Side-chain replacements in a minibinder against a Clp protease subunit

The target is the ATP-dependent Clp protease proteolytic subunit of Natranaerobius thermophilus: MNLIPMVIEQTNRGERSYDIYSRLLKDRIIFIGTGINDDIANSVIAQMLFLESEDPDKDIHLYINSPGGHVHAGLAIYDTMQYIRSDVSTICVGMAASMGAVLLAAGNEGKRFCLPNSRIMLHQPMGGAQGQAADVEIHAREIMKTKERLNQILAHHTGQPVEQISKDTDRDFFMSSEEAQKYGVIDDVLKRPPENS

The starting design is an 81-residue minibinder: EKEFKITINLNVNSEEQLQKAQDEFIERAKENGFSPEVIDEIKAIADYILSELKKDGGKDAEKYLLIFLVAAYMILQQANQ

Modelled complex:
């Protein structure tokens, strides 16, 4: 966890540190604010399973500001999101890149959002292989299987043809919040309502 | 090395009190030299949070302040590299 420490003061009773994440978890809110590794994934999965056990019919709210990370770890979160009975609403703040963008898109239909200045980036998994020809072939097949799986996941959640996903993710594919909405990564850009009340 | 700390009164019970706390956070971020682009991201978070409080009938402003603080802090941490 690379967060800068923050001290929160309560009323006239004096100052104390507060575990903001535990407080927000009670409101069914989970944050992914870093790169995604096994430790982050295990924590997010545990929180999702806990919230489902508390009330499987209430939404879980997943806020994402992440450059992505390990594909395996991201897919473990993804599988959990698809497995649990609670709907997962996803909200991008800042950036959702790579596996972060996959998780953003993986929110339940109609419940995927980002803020106006968010950046969304898609790219295919990176990898290489070296060694004997047979070992290179084995590793290359696994990289390609992973790429195909991620493309199918994105196609499923965005509604884009898998061929279009493959083409667009061949290099880093950056989108503004509105472009991400049009592409199908999110359902709506959360803006302040126009002043007419 | 560079540490961004802020002390904020969690006892907020209105949209006005929430906005004041958000404005103090934003001003502190400006004073610490964060770029206009980072400040604009935090302002967008602030606008979203105020809108959500209003939709929720002004209830539980502390919850909305905490969401703002976490989201904004994450933006600052990322920008601080």
């Amino acid at each position: 966890m690379n967060l800068i420490p923050m001290v929160i003061e309560q009323t006239n009773r004096g100052e104390r540190s507060y575990d903001i994440y535990s407080r927000l978890l009670k409101d069914r809110i989970i944050f992914i604010g870093t790169g995604i590794n096994d430790d982050i994934a295990n924590s997010v999965i545990a929180q999702m399973l806990f919230l489902e056990s508390e009330d499987p019919d209430k939404d879980i709210h997943l806020y994402i500001n992440s450059p992505g990370g390990h594909v395996h770890a991201g897919l473990a979160i993804y599988d959990t999101m698809q497995y649990i009975r609670s709907d997962v609403s996803t909200i991008c703040v800042g950036m959702a890149a790579s596996m972060g963008a996959v998780l953003l898109a993986a929110g339940n239909e109609g419940k995927r959002f980002c803020l106006p200045n968010s950046r969304i980036m898609l790219h295919q998994p990176m990898g290489g292989a070296q060694g004997q020809a047979a070992d290179v072939e084995i590793h290359a097949r696994e990289i390609m299987k992973t790429k195909e799986r991620l493309n199918q996941i994105l196609a499923h959640h965005t509604g884009q043809p898998v061929e279009q996903i493959s083409k667009d993710t061949d290099r880093d594919f950056f989108m503004s919040s509105e472009e991400a909405q049009k592409y199908g990564v999110i359902d709506d850009v959360l803006k302040r309502p126009p002043e007419n009340s | 090395e560079k540490e961004f700390k802020i002390t904020i009164n969690l006892n907020v019970n209105s949209e006005e009190q929430l906005q004041k706390a958000q404005d103090e956070f934003i001003e502190r971020a400006k004073e610490n030299g964060f770029s206009p682009e980072v400040i604009d991201e935090i302002k967008a978070i602030a606008d979203y949070i105020l809108s959500e409080l209003k939709k929720d009938g002004g209830k539980d402003a502390e919850k909305y302040l905490l969401i703002f603080l976490v989201a904004a802090y994450m933006i600052l941490q990322q920008a601080n590299q």

The binder's third helix lies across target Ile20, Leu24, Phe31 and Tyr63. Its second helix meets the target loops bearing Leu115, Asn117 and Arg192, and its first strand approaches the target's N-terminus. All structures and binding effects here are computed rather than observed. Each round modifies the best binder so far, called the working design; replaced residues are the binder's, and their contact partners are the target's.

Round 1. Valine stands in place of Ile6, Ala44 and Ile75, which lightly touch target Met6, Pro116 and Val93, respectively. With these replacements, binding is expected to decrease relative to the working design. No reliable complex emerges, and such slight original contacts do not explain the loss.

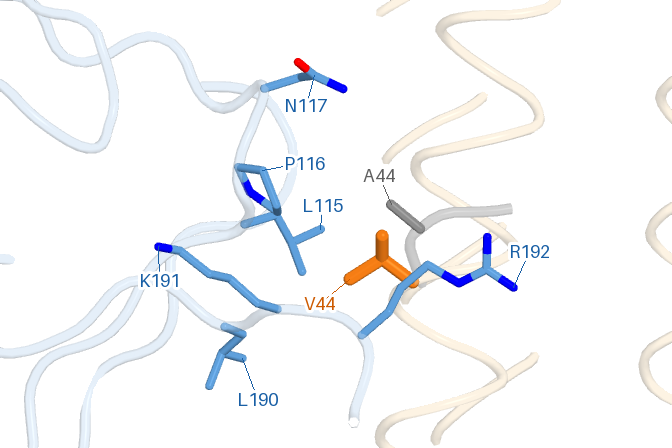
Valine in place of Ala44 near target Leu115, Pro116 and Asn117, with the old side chain gray, the new orange and target residues blue. Throughout, dashed lines are the polar contacts of just the one model drawn; the discussion ignores those that don't recur across predictions.

Round 2. Tyrosine goes in place of Asp40, whose link to target Asn117 is a backbone hydrogen bond, and valine again in place of Ala44. This is likely a poorer binder than the working design. Its placement is uncertain; the recurring branched valine may crowd the target loop.

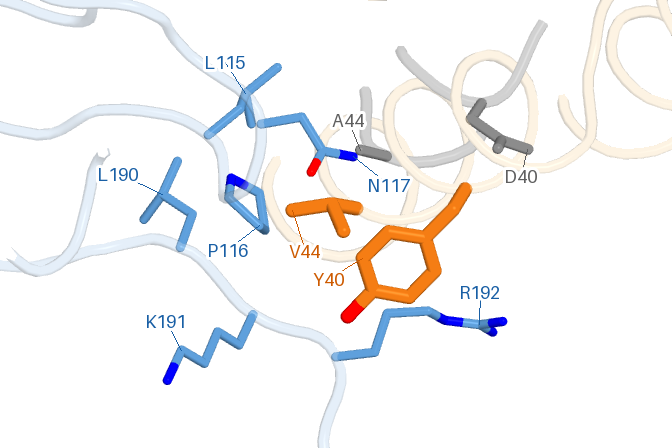
Tyrosine in place of Asp40 and valine in place of Ala44, near target Pro116, Asn117 and Arg192.

Round 3. The first strand takes isoleucine in place of Phe4, leucine in place of Ile6 and tyrosine in place of Asn9. Phe4 rests on target Ile4; the others graze the N-terminal strand. The predicted outcome is a loss. Without a dependable pose, the cause remains open.

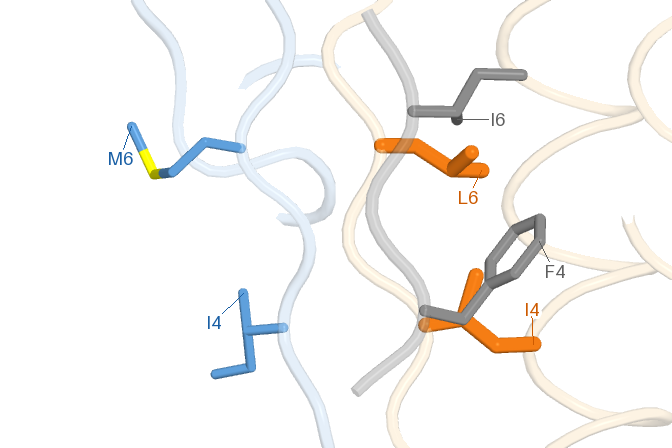
Isoleucine in place of Phe4 and leucine in place of Ile6, near target Ile4 and Met6.

Round 4. The variant has histidine in place of Asn9, asparagine in place of Asp40 and arginine in place of Ile75, positions beside target Gln10, Asn117 and Val93, respectively. Its modelled interaction is far weaker than the working design's. No pose is settled, but a charge near nonpolar Val93 is a plausible liability.

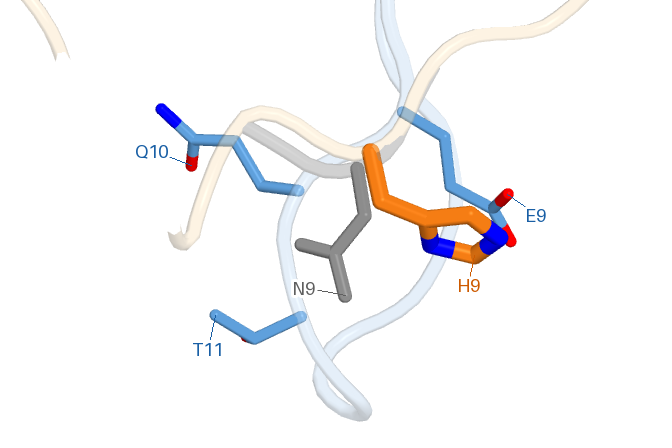
Histidine in place of Asn9, overlaid on the earlier pose, near target Glu9, Gln10 and Thr11.

Round 5. Glutamine appears in place of Val70, which sits against target Ile20, Tyr21 and Phe31, and phenylalanine in place of Gln77, which meets Leu3. This form is predicted to perform much worse, with no trustworthy placement. A polar amide probably suits that hydrophobic patch poorly.

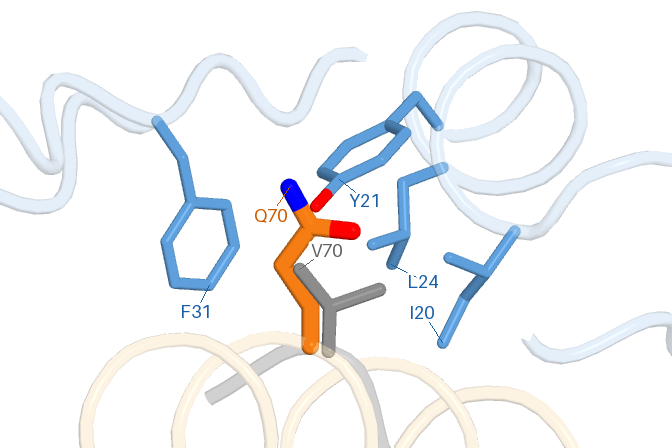
Glutamine in place of Val70, near target Ile20, Tyr21 and Phe31.

Round 6. The replacements are tyrosine in place of Asp40, aspartate in place of Glu41 and methionine in place of Leu66. The first two adjoin target Asn117; Leu66 covers Ile20, Arg23 and Leu24. Binding is expected to increase, and all three carry forward. Tyr40 lies against Pro116 and Arg192, Asp41 hydrogen-bonds to Asn117, and Met66 keeps leucine's partners. These additions may outweigh binder Tyr48's lost hydrogen bond to target Tyr63. Tyrosine's return here also casts suspicion on the valine in round 2.

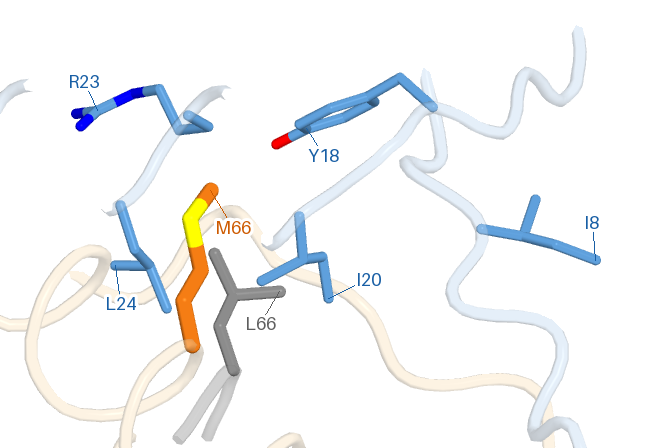
Methionine in place of Leu66, near target Ile20, Arg23 and Leu24.

Round 7. Methionine stands in place of both Phe4, now barely reaching target Ile4, and Ala44, now resting on Pro116. The result is likely a far poorer binder. No reliable pose is found, again suggesting limited room at position 44.

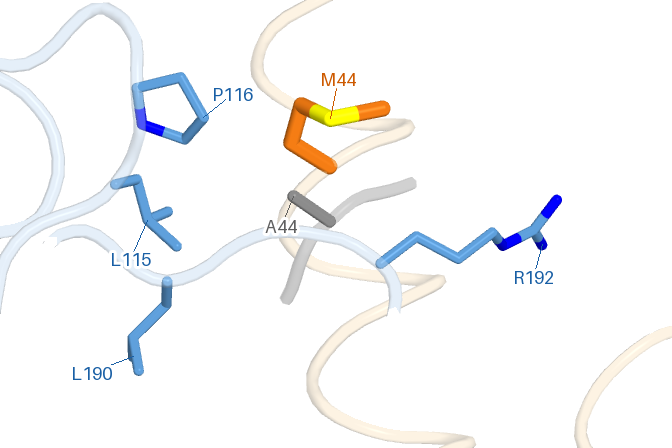
Methionine in place of Ala44, near target Leu115, Pro116 and Arg192.

Round 8. Valine goes in place of Ala71, against target Tyr63, and phenylalanine in place of Met74, among Phe31, Tyr63, Asn65 and Val93. The computed outcome is a large loss. The complex is poorly defined, perhaps because both bulkier side chains overfill a close fit.

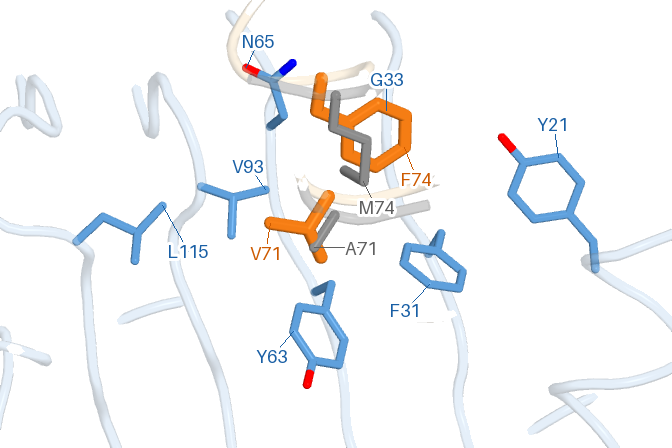
Valine in place of Ala71 and phenylalanine in place of Met74, near target Phe31, Tyr63 and Val93.

Round 9. The second helix takes glutamine in place of Glu37, which contacts target Asn117, and glutamate in place of Tyr48, which lies on Leu190. The predicted interaction is much weaker, without a credible pose. Exchanging an aromatic ring for a charge beside leucine may be costly.

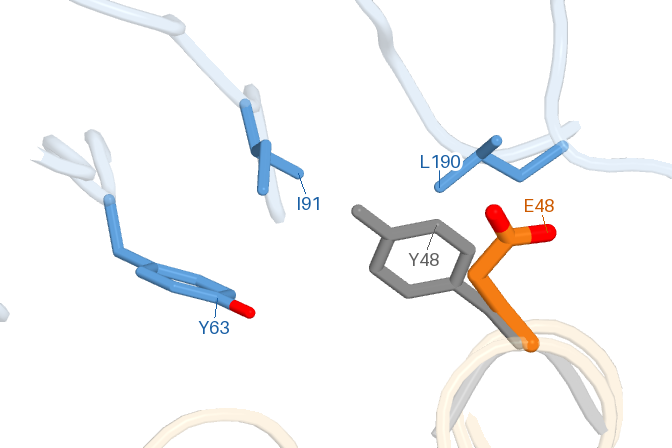
Glutamate in place of Tyr48, overlaid on the earlier pose, near target Tyr63, Ile91 and Leu190.

Round 10. Serine appears in place of Tyr40, which covers target Pro116 and Arg192, and leucine in place of Asp47, the salt-bridge partner of Arg192. This form is expected to perform far worse. Its position is unresolved; losing both ring and charge probably loosens the hold on Arg192.

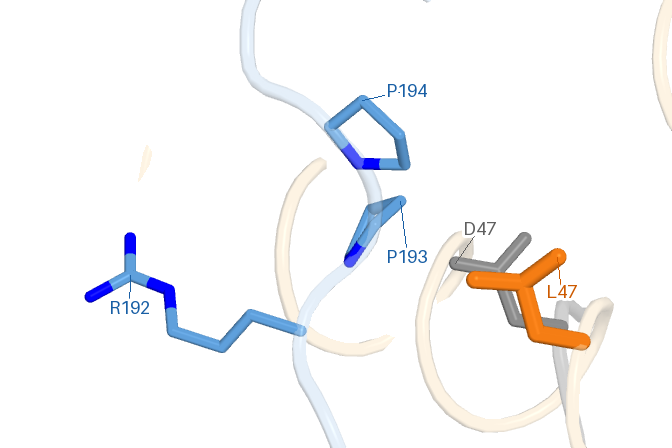
Leucine in place of Asp47, near target Arg192, Pro193 and Pro194.

Round 11. The variant has arginine in place of Ser51, which lacks a steady partner, and glutamine in place of Tyr73, which rests on target Pro5. Binding is predicted to increase, and both enter the working design. Arg51 only brushes Leu190 and Lys191, and Gln73 brushes Glu9, too little to explain the gain.

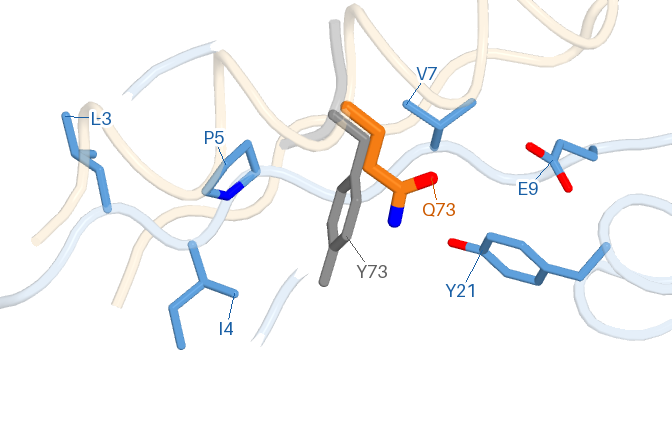
Glutamine in place of Tyr73, near target Pro5, Val7 and Glu9.

Round 12. Leucine stands in place of Phe4, marginally touching target Ile4 and Pro5, and methionine in place of Glu37, beside Asn117. This is likely a poorer binder. Met37 preserves the Asn117 contacts and Leu4 grazes Pro5. Binder Leu10 gains target Tyr18, but Met66 loses Ile20, which may contribute.

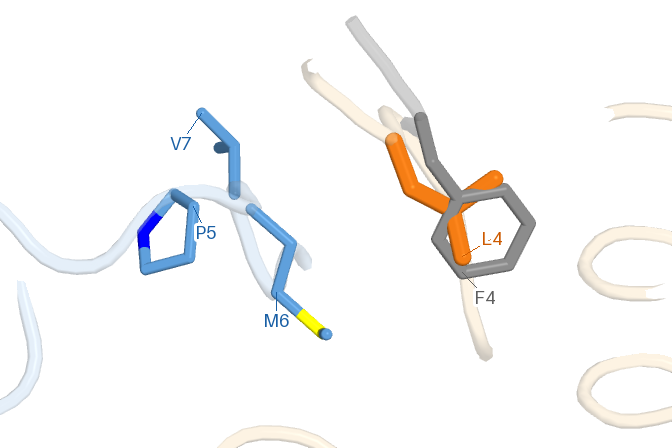
Leucine in place of Phe4, near target Pro5, Met6 and Val7.

Round 13. The replacements are aspartate in place of Glu27, without steady contacts; leucine in place of Ile45, on target Leu115; and alanine in place of Gln78, on Gly94 and Met95. The predicted outcome is a gain, and all are kept. The pose shifts: Asp27 stays unengaged, Leu45 retains Leu115, and Ala78 meets Gly94 and makes a backbone hydrogen bond with Arg119. The smaller alanine may let the helix settle differently.

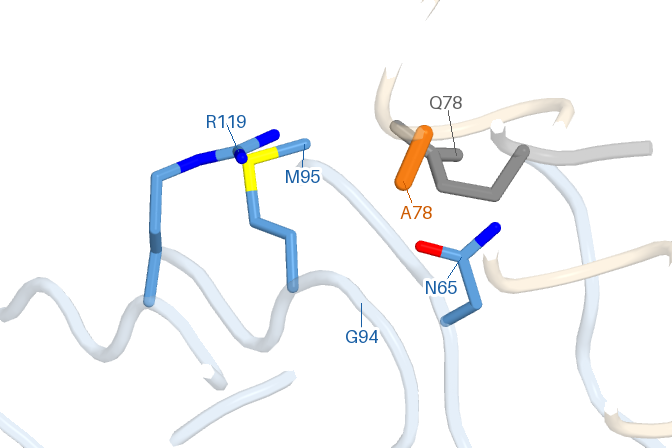
Alanine in place of Gln78, near target Gly94, Met95 and Arg119.

Round 14. Lysine goes in place of Glu37, at target Asn117, and aspartate in place of Met66, on Ile20, Arg23 and Leu24. The modelled interaction is far weaker. The binder adopts another pose, with Lys37 unengaged and Asp66 just reaching Met144. A carboxylate probably cannot substitute for methionine's hydrophobic packing.

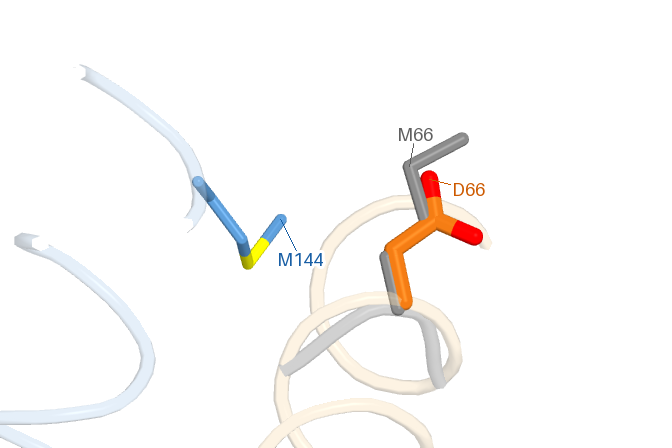
Aspartate in place of Met66, with the old binder overlaid on the new pose, near target Met144.

Round 15. Valine appears in place of Ile6 and Ile49, which graze target Pro5 and Tyr63, respectively, and aspartate in place of Asn11, which has no steady partner. Predicted performance is on a par with the working design, which stays unchanged. Only Val6 touches the target, faintly, at Met6 and Val7, so these positions apparently contribute little directly.

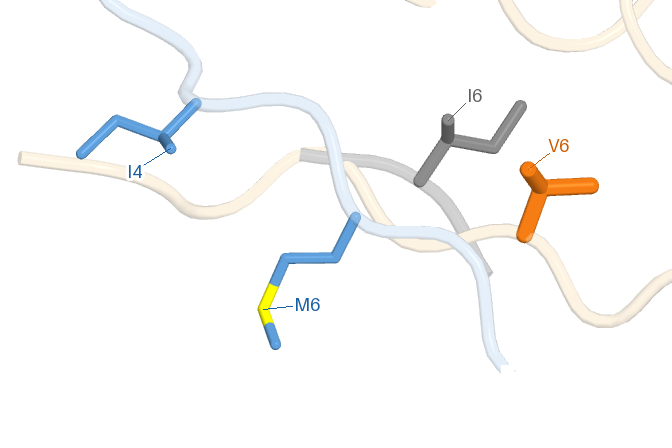
Valine in place of Ile6, near target Ile4 and Met6.

Round 16. The third helix takes tryptophan in place of Ile67, against target Leu24, Ile29 and Tyr63, and tyrosine in place of Met74, against Phe31, Asn65 and Val93. Binding is expected to fall sharply, with no dependable pose. As in round 8, rigid rings seem too bulky here.

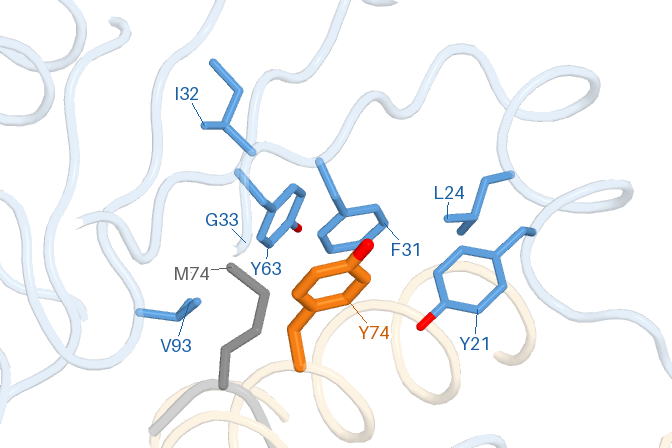
Tyrosine in place of Met74, near target Phe31, Tyr63 and Val93.

Round 17. Aspartate stands in place of Asn9, now without steady contacts, and asparagine in place of Asp47, paired with target Arg192. This is likely a poorer binder. Asp9 skims Glu9 through Thr11. Neutral Asn47 still packs against Arg192 but forfeits the salt bridge, a probable cost shared with round 10.

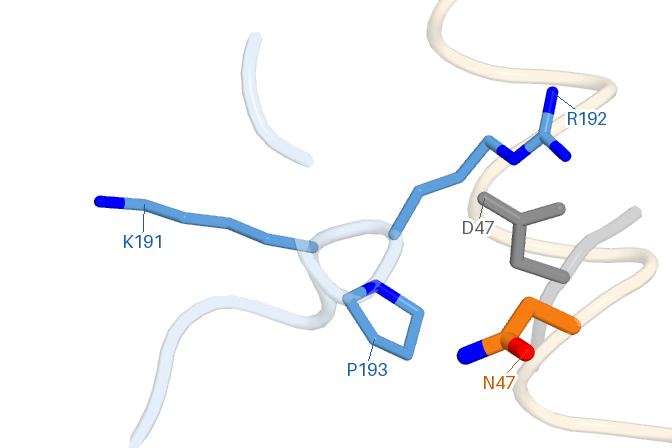
Asparagine in place of Asp47, near target Lys191, Arg192 and Pro193.

Round 18. The variant has aspartate in place of Glu37, at target Asn117, and leucine in place of Ile49, lightly touching Tyr63. The computed outcome is a gain, and both are kept. Their contacts are unchanged, while binder Met74 adds target Gly33, possibly reflecting a subtly closer fit.

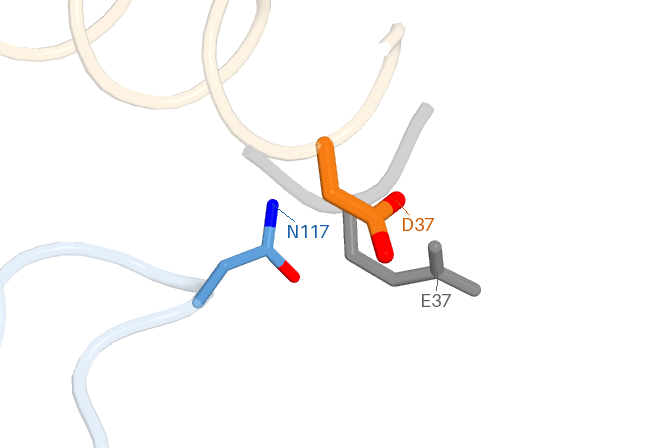
Aspartate in place of Glu37, near target Asn117.

The best design combines the replacements from rounds 6, 11, 13 and 18, has a confidently modelled interface, and is predicted to bind far better than the start: EKEFKITINLNVNSEEQLQKAQDEFIDRAKENGFSPDVIYDIKALADYLLRELKKDGGKDAEKYLMIFLVAAQMILQAANQ

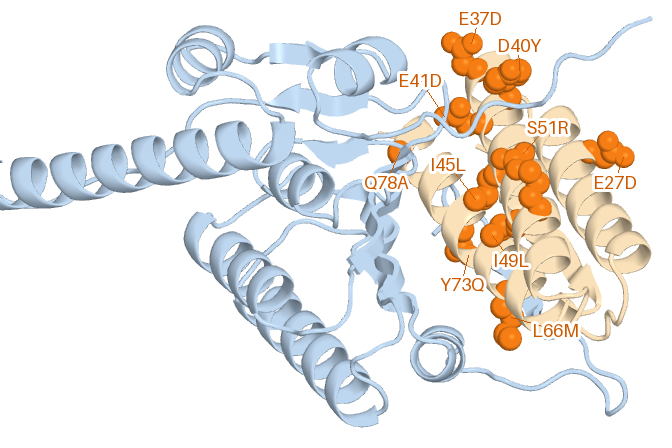
The final complex, with the target pale blue, the binder pale orange and side chains differing from the start as orange spheres.

Because replacements were tested in groups, individual preferences remain inferences. On the binder's third helix, the predictions favor nonpolar Met66, Ile67 and Val70 over target Ile20, Leu24 and Phe31, with small Ala71, flexible Met74 and hydrophobic Ile75 around Val93. On the second helix, they favor Asp37 and Asp41 at target Asn117, Tyr40 and compact Ala44 at Pro116, Asp47 opposite Arg192, and Tyr48 on Leu190. They disfavor polar or charged groups on the hydrophobic patches, aromatic rings at 67 or 74, larger side chains at 44 or 71, and loss of the negative charge at 47.